Researcher: The target is an ABM domain-containing protein from Actinomycetota.

Target sequence: MAFVCSATWTAKPGEEDTVRDALSHLSPAARQEPGNLYYQAYQSPEEPAVFRIFEVYTDKDAFTAHVSSEHFDQWGTSQAIPVLAERAHKTYETLDF

Starting nanobody, numbered sequentially: QVQLVETGGGLVQPGGSLRLSCTASGFTYENDYSNWVRQAPGKGLEWLSGINQDGSRIYYADSVKGRFTISRDNAKNTLYLQMNSLQPDDTAVYFCARADFEDVLIFEYYWGQGTQVTVSS

The predicted pose of the binder on its target:
């Protein structure tokens, strides 16, 4: 069983580049975490302010380590989140058929 | 009731320095993240710098790295931004944004009203 996070970061008007830049640094750092299995940010071409992140971790503790990490502090908590109009996330567990 | 008050803005010549302060009242957070953000005339918000509660993690935007220094005095509930080598492009309203941090996934920032910094000869 793996732990899944599906996140949405909606930038304030005019802050799309700030959010994209933060994700360009956060993504490779997240992929280097021992418990990260997958990390993919993507952006809506029709709604450029809307970014989504699909994340998979070995377990919930690995996800907790991600959101507590120095790279999340720098690029997420500090750079991106202050300039978001909305943020949301949902968590799931894999169905291992 | 949380209030954030920025002070220290003003008019300065190119190459000059200013020290901004952001004093919090109405809260006693043990775990906050604090940031400086600016808005130049006709532009969006630009994140400048962030600092965690104990100052062990400090971050800067490339545009200000080497010129600006963030610090905090937790005994005074005050966040600082030392700005050196100021240029006309640094003209903006400067805001502090500080989190009421309960859960890293759902926290929100409180914002001050801002302080104007004007760099012109």
């Amino acid at each position: 069983m793996a732990f899944v996070c599906s996140a949405t970061w909606t930038a304030k008007p005019g802050e799309e580049d700030t959010v994209r830049d933060a994700l360009s640094h956060l993504s490779p750092a997240a992929r280097q975490e021992p418990g990260n299995l997958y990390y993919q940010a993507y952006q809506s071409p029709e709604e450029p302010a809307v970014f989504r992140i699909f994340e998979v971790y070995t377990d919930k503790d690995a996800f907790t380590a991600h959101v507590s990490s120095e790279h999340f502090d720098q690029w997420g908590t500090s750079q991106a989140i202050p300039v978001l109009a909305e943020r949301a996330h949902k968590t799931y567990e894999t169905l291992d058929f | 009731q949380v209030q954030l008050v920025e002070t220290g803005g003003g008019l300065v010549q190119p190459g000059g320095s200013l020290r901004l302060s952001c004093t919090a009242s109405g809260f006693t957070y043990e775990n906050d993240y604090s940031n400086w953000v600016r808005q130049a005339p006709g532009k969006g918000l630009e994140w400048l710098s962030g600092i965690n509660q104990d100052g062990s993690r400090i971050y800067y935007a490339d545009s200000v790295k080497g010129r600006f220094t963030i610090s905090r005095d937790n005994a005074k509930n005050t966040l600082y931004l030392q700005m050196n080598s100021l240029q006309p492009d640094d003209t903006a309203v400067y805001f502090c944004a500080r989190a009421d941090f309960e859960d890293v996934l759902i926290f929100e920032y409180y914002w001050g009203q801002g302080t104007q910094v004007t760099v012109s000869s």

Modeller: All the structures and binding effects described here are predictions, and none has been measured.

Researcher: What do Y33N, R57N and F107Q do to the binder? Y33 rests on the target's D73 and T77. R57 forms a salt bridge with target D73, touches E70 and hydrogen-bonds to the S68 backbone. F107 meets target T77 and I81 and makes a backbone hydrogen bond to R87.

Modeller: This mutant is expected to be a much weaker binder, so the starting design remains our baseline, the best so far. No reliable bound structure emerges. Losing two aromatic rings and a positive charge may remove too much contact at once.

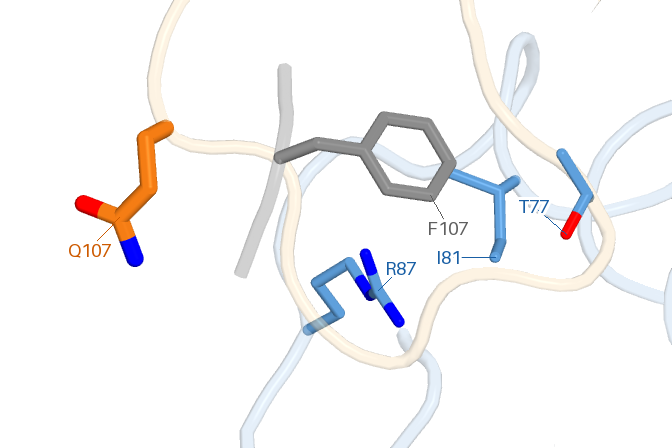
F107Q is overlaid on the baseline pose near target T77, I81 and R87, with the old side chain gray, the new one orange and target residues blue. Each close-up shows one of several predicted models, with close polar atoms joined by dashes; the text counts only contacts that most of the models share.

Researcher: How about R57Y, Y59F and V104A? Besides R57's salt bridge, these involve Y59, which lies against target D73 and Q74 and hydrogen-bonds to the E70 backbone, and V104, which touches target V67 and F72 and has a backbone bond to R87.

Modeller: A far weaker binder is expected, and its placement is uncertain. The lost charge or the reduced nonpolar surface could be responsible, but their effects cannot be separated.

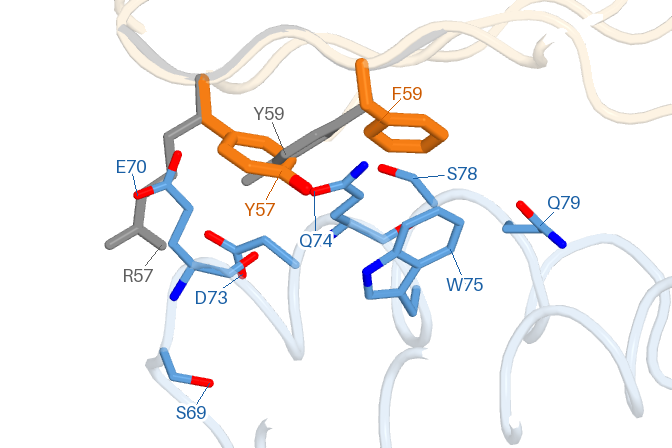
R57Y and Y59F are superimposed on the baseline pose beside target residues including E70, D73 and Q74.

Researcher: Suppose Y59F is paired with I106Y. Y59 has that bond to target E70, while I106, in the binder's CDR3 loop, only grazes target R87 and H89.

Modeller: That is expected to be a much stronger binder, and it becomes the baseline. F59 gives up the hydrogen bond but sits against target E70, D73 and Q74. Y106 lies against target H89 and hydrogen-bonds to it. This added contact plausibly outweighs V104 losing target F72 and F107 losing T77, though neither mutation is seen alone.

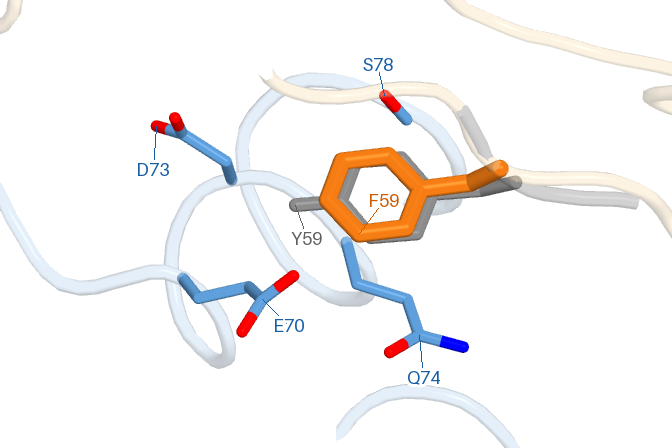
Y59F is shown with target E70, D73, Q74 and S78.

Researcher: From that baseline, what about Y33F and Y109W? Y33 touches target D73 and T77 and now hydrogen-bonds to S78. Y109, in CDR3, bonds to the target's T77 backbone and leans on I81 and P82.

Modeller: We expect a much weaker binder, with no dependable pose. Both positions stay aromatic but lose their hydroxyls, so the missing hydrogen bonds may matter, as may the bulk of tryptophan.

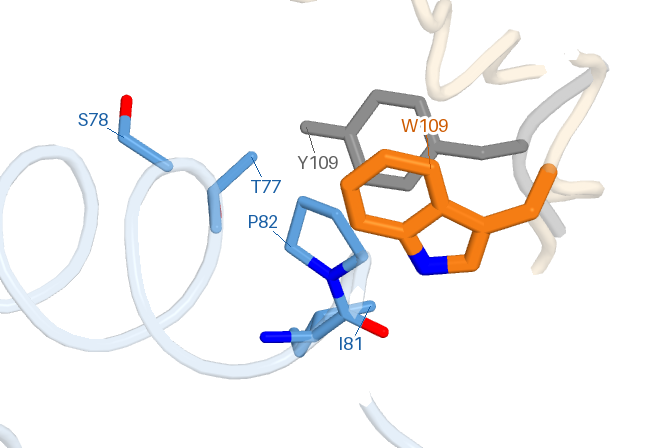
Y109W is placed on the baseline pose near target T77, S78, I81 and P82.

Researcher: And R57T, F59H and Y109L? R57 and F59, both in CDR2, cover the target helix around E70 and D73, while Y109 reaches target T77, I81 and P82.

Modeller: This is also expected to be a far weaker binder, and its contacts cannot be assigned. Threonine cannot form the salt bridge, and leucine's side chain cannot hydrogen-bond, so two separate polar anchors are probably lost.

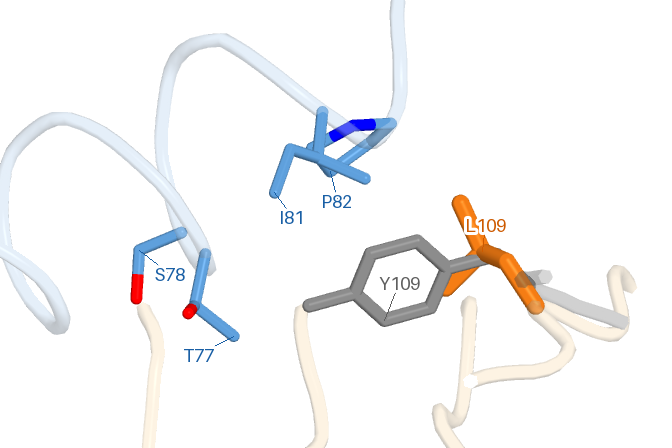
Y109L is overlaid on the baseline pose beside target T77, S78, I81 and P82.

Researcher: What happens with F59Y, L105Y and Y109F? F59 contacts target E70, D73 and Q74, L105 nestles among target F63, V67 and H89, and Y109 bonds to the target's T77 backbone.

Modeller: The expectation is a much weaker binder, without a trustworthy complex. Tyrosine may be too large or polar for L105's mostly nonpolar site, and F109 lacks the bonding hydroxyl. Restoring Y59 could also contribute.

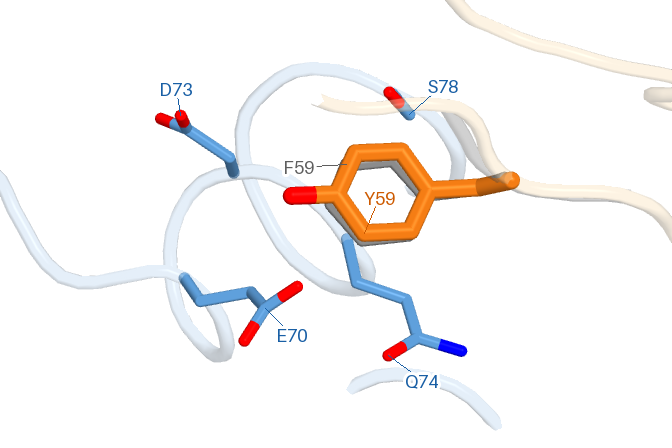
F59Y is drawn on the baseline pose with target E70, D73, Q74 and S78.

Researcher: Consider Y33I with V104P. Y33, in CDR1, meets target D73, T77 and S78, and V104 touches target V67 and makes a backbone bond to R87.

Modeller: This mutant is expected to be a far weaker binder, and no clear binding mode appears. Isoleucine branches close to the backbone and proline restricts a loop's shape, but the pair doesn't reveal whether either property is at fault.

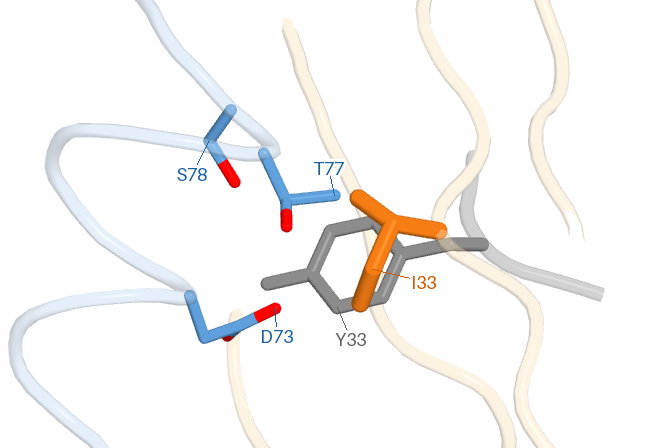
Y33I appears beside target D73, T77 and S78.

Researcher: What about L105A and F107Y, both in CDR3? L105 contacts target F63, V67 and H89, and F107 rests on target I81.

Modeller: They are expected to give a much weaker binder whose position is unresolved. Alanine probably leaves a gap against the nonpolar patch, and tyrosine may bring a hydroxyl where it has no partner.

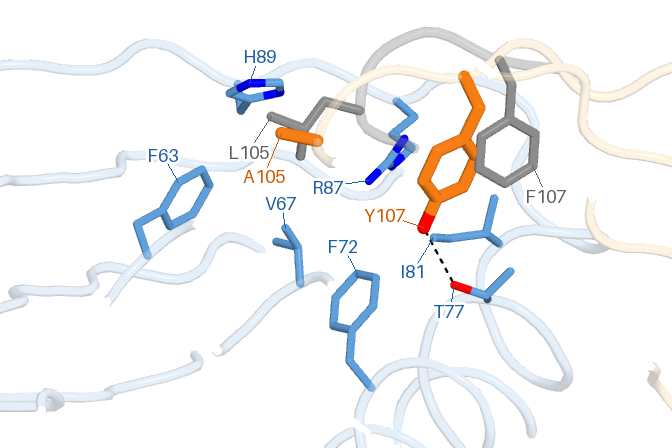
F107Y and L105A are shown with target residues including F63, V67, I81 and H89.

Researcher: How do R57Q and F107L fare? F107 touches target I81. R57 pairs with target D73, contacts E70 and, in this baseline, bonds to the backbones of both S68 and S69.

Modeller: A much weaker binder is expected, again with no reliable pose. Glutamine is neutral and shorter than arginine, so it is unlikely to maintain that network. Leucine's share cannot be judged from this mutant.

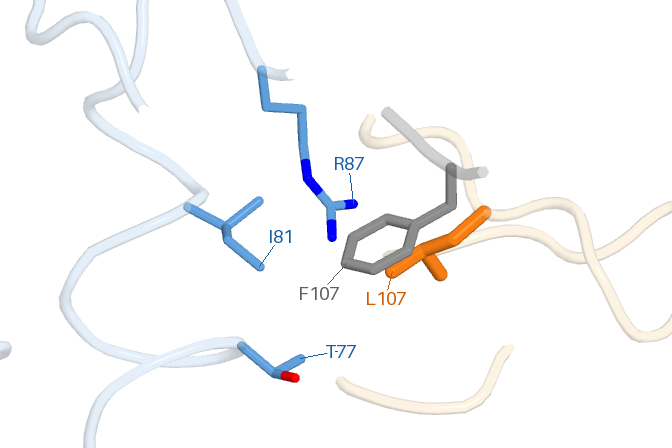
F107L is superimposed on the baseline pose near target T77, I81 and R87.

Researcher: Take N35Y, F59L and L105R. N35 just brushes target T77, S78 and P82, F59 lies along target E70, D73 and Q74, and L105 meets target F63, V67 and H89.

Modeller: That combination is expected to be a far weaker binder and cannot be placed with confidence. Arginine would put a charge against nonpolar side chains, while tyrosine might crowd the space around binder position 35.

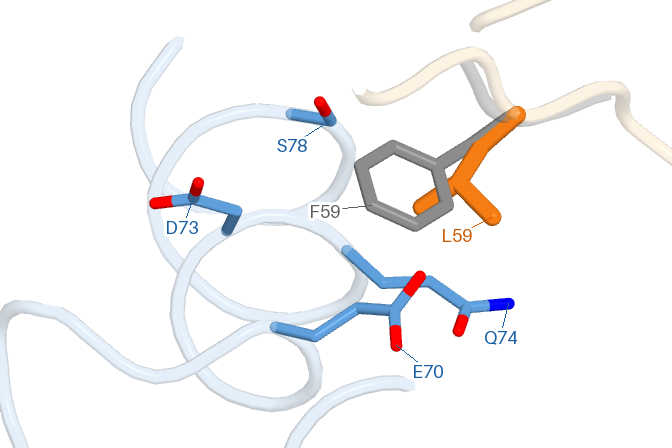
F59L is set on the baseline pose beside target E70, D73, Q74 and S78.

Researcher: What if F107L comes with E30K? F107 rests on target I81, and E30, in CDR1, has no lasting contact with the target.

Modeller: This is expected to be a stronger binder, and both mutations join the baseline. L107 keeps the contact with target I81, so a ring seems unnecessary there, which casts suspicion on R57Q in the earlier pairing. K30 makes no consistent contact, and the contacts don't explain the gain.

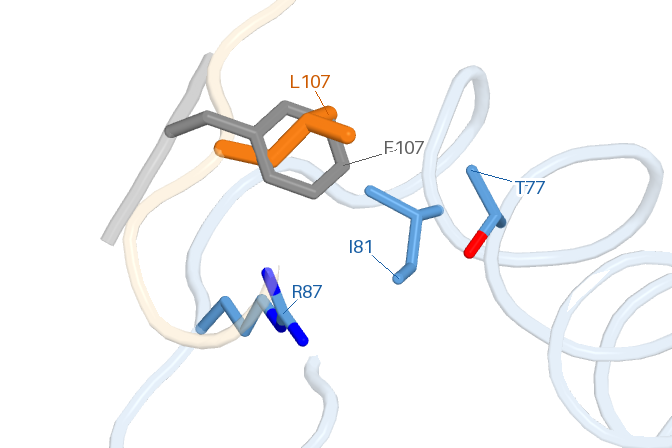
F107L is shown with target T77, I81 and R87.

Researcher: What about N35W, R57D and L105F? N35 skims target T77, S78 and P82, R57 holds target S68, S69 and D73, and L105 now touches target F63 and H89, with a backbone bond to R87.

Modeller: We expect a much weaker binder, with no credible arrangement to inspect. Aspartate would probably be repelled by target E70 and D73, and the two larger side chains may not fit.

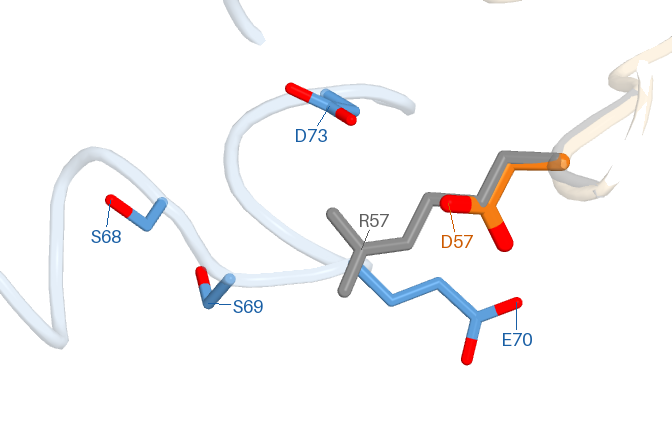
R57D is overlaid on the baseline pose near target S68, S69, E70 and D73.

Researcher: And Y33K with R57N? Y33 lies against target D73, T77 and S78 and hydrogen-bonds to S78, while R57 supplies the salt bridge to D73.

Modeller: The mutant is expected to be a weaker binder. K33 forms its own salt bridge with target D73, touches T77 and keeps the S78 bond, but N57 hardly reaches target E70 and D73. The new bridge apparently does not make up for arginine's wider network.

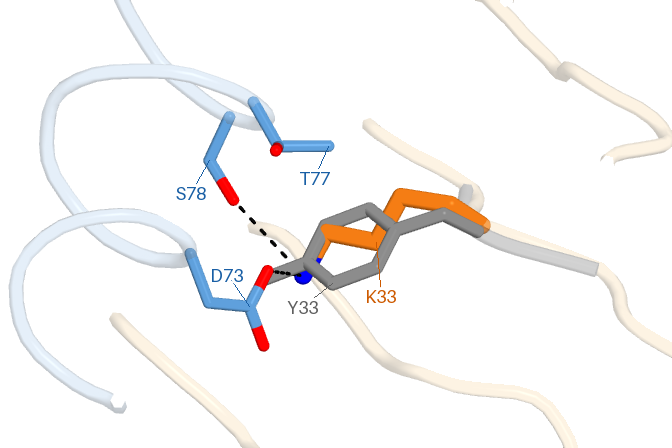
Y33K is drawn with target D73, T77 and S78.

Researcher: Suppose R57 stays and Y33K comes with F59Y. Y33 has those same contacts, and F59 sits on target E70, D73 and Q74.

Modeller: A weaker binder is expected here too. K33 again bridges to target D73 and bonds to S78. Y59 adds hydrogen bonds to target D73 and the E70 backbone, while R57 loses its bond to target S69. The extra polar contacts may not repay the cost of shedding water around D73.

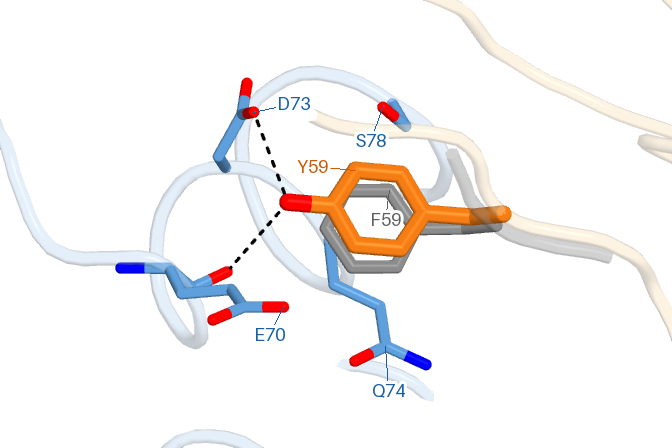
F59Y appears with target E70, D73, Q74 and S78.

Researcher: How about N31R, Y33L and V104P? N31 has no persistent target contact, Y33 meets target D73, T77 and S78, and V104 touches target V67 with a backbone bond to R87.

Modeller: This is expected to be a stronger binder, and all three enter the baseline. L33 keeps tyrosine's three neighbours without the hydrogen bond, P104 retains valine's contacts, and R31 finds no steady partner. Binder N35 gains a hydrogen bond to target S78, and Y106 regains one to H89. Meanwhile, W47 loses its bond to target S78, L105 loses its bond to R87, and R57 lies less closely against D73 but keeps the salt bridge. No single mutation can be credited. Proline is tolerated here, so Y33I may have been the trouble in its earlier pairing.

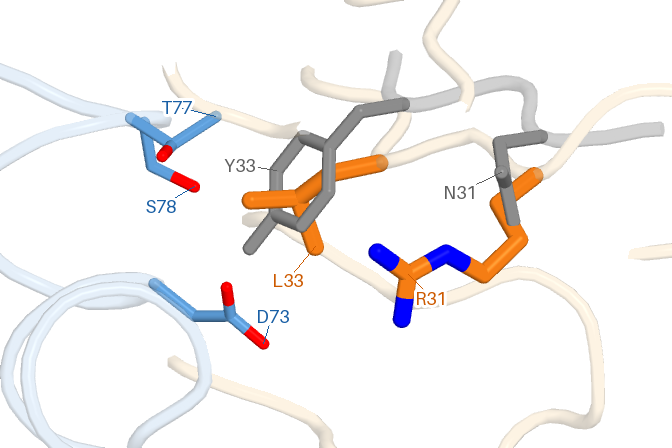
Y33L and N31R are shown with target D73, T77 and S78.

Researcher: What do R57K and Y109F do? R57 bonds to the target's S68 and S69 backbones and pairs with D73. Y109 bonds to the target's T77 backbone and touches T77, I81 and P82.

Modeller: They are expected to make a much weaker binder, with no well-defined pose. Keeping the charge and the ring is not enough, which suggests that arginine's several hydrogen-bond donors, tyrosine's hydroxyl or both are important.

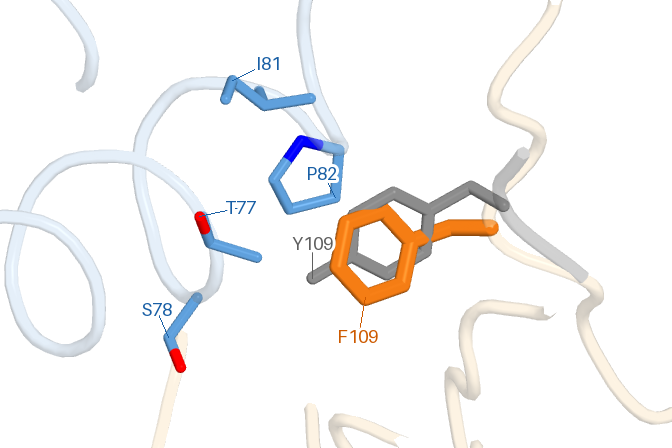
Y109F is placed on the baseline pose beside target T77, S78, I81 and P82.

Researcher: Which design comes out best overall?

Modeller: The one carrying E30K, N31R, Y33L, Y59F, V104P, I106Y and F107L. It is expected to be a much stronger binder than the start, and its interface is predicted with confidence.

Its sequence is: QVQLVETGGGLVQPGGSLRLSCTASGFTYKRDLSNWVRQAPGKGLEWLSGINQDGSRIFYADSVKGRFTISRDNAKNTLYLQMNSLQPDDTAVYFCARADFEDPLYLEYYWGQGTQVTVSS

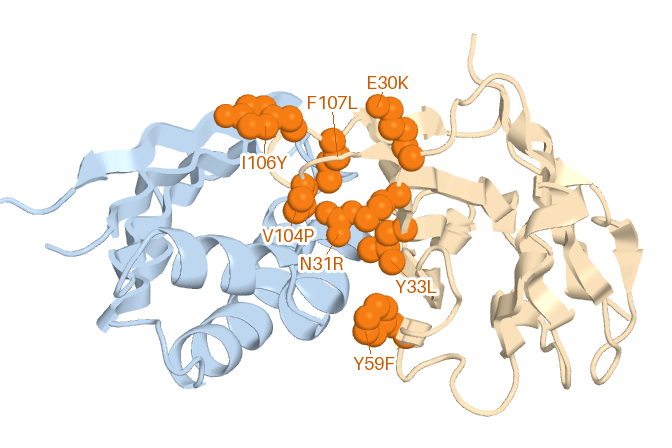
The whole final complex is shown with the target pale blue, the binder pale orange and side chains that differ from the start as orange spheres.

Researcher: So what does this target want from a binder?

Modeller: The predictions favor two polar anchors: R57, joining target D73 and the S68 and S69 backbones, and Y109, bonding to the target's T77 backbone beside I81 and P82. Every mutant replacing either fares worse, although each carries other mutations too.

Around them, the predictions favor mostly nonpolar side chains: L33 and F59 along the target helix, P104 on target V67, L105 against target F63, V67 and H89, and L107 on target T77 and I81. Y106 offers target H89 both a ring and a hydrogen bond, and N35 bonds to target S78. The binder's framework residues L45, W47 and W111 also make contact, but are never varied.

Changes to avoid, judging only from combinations, are removing or reversing the charge at binder position 57, dropping the hydroxyl at 109, putting lysine at 33 or large rings at 35, and swapping L105 for something tiny, aromatic or charged.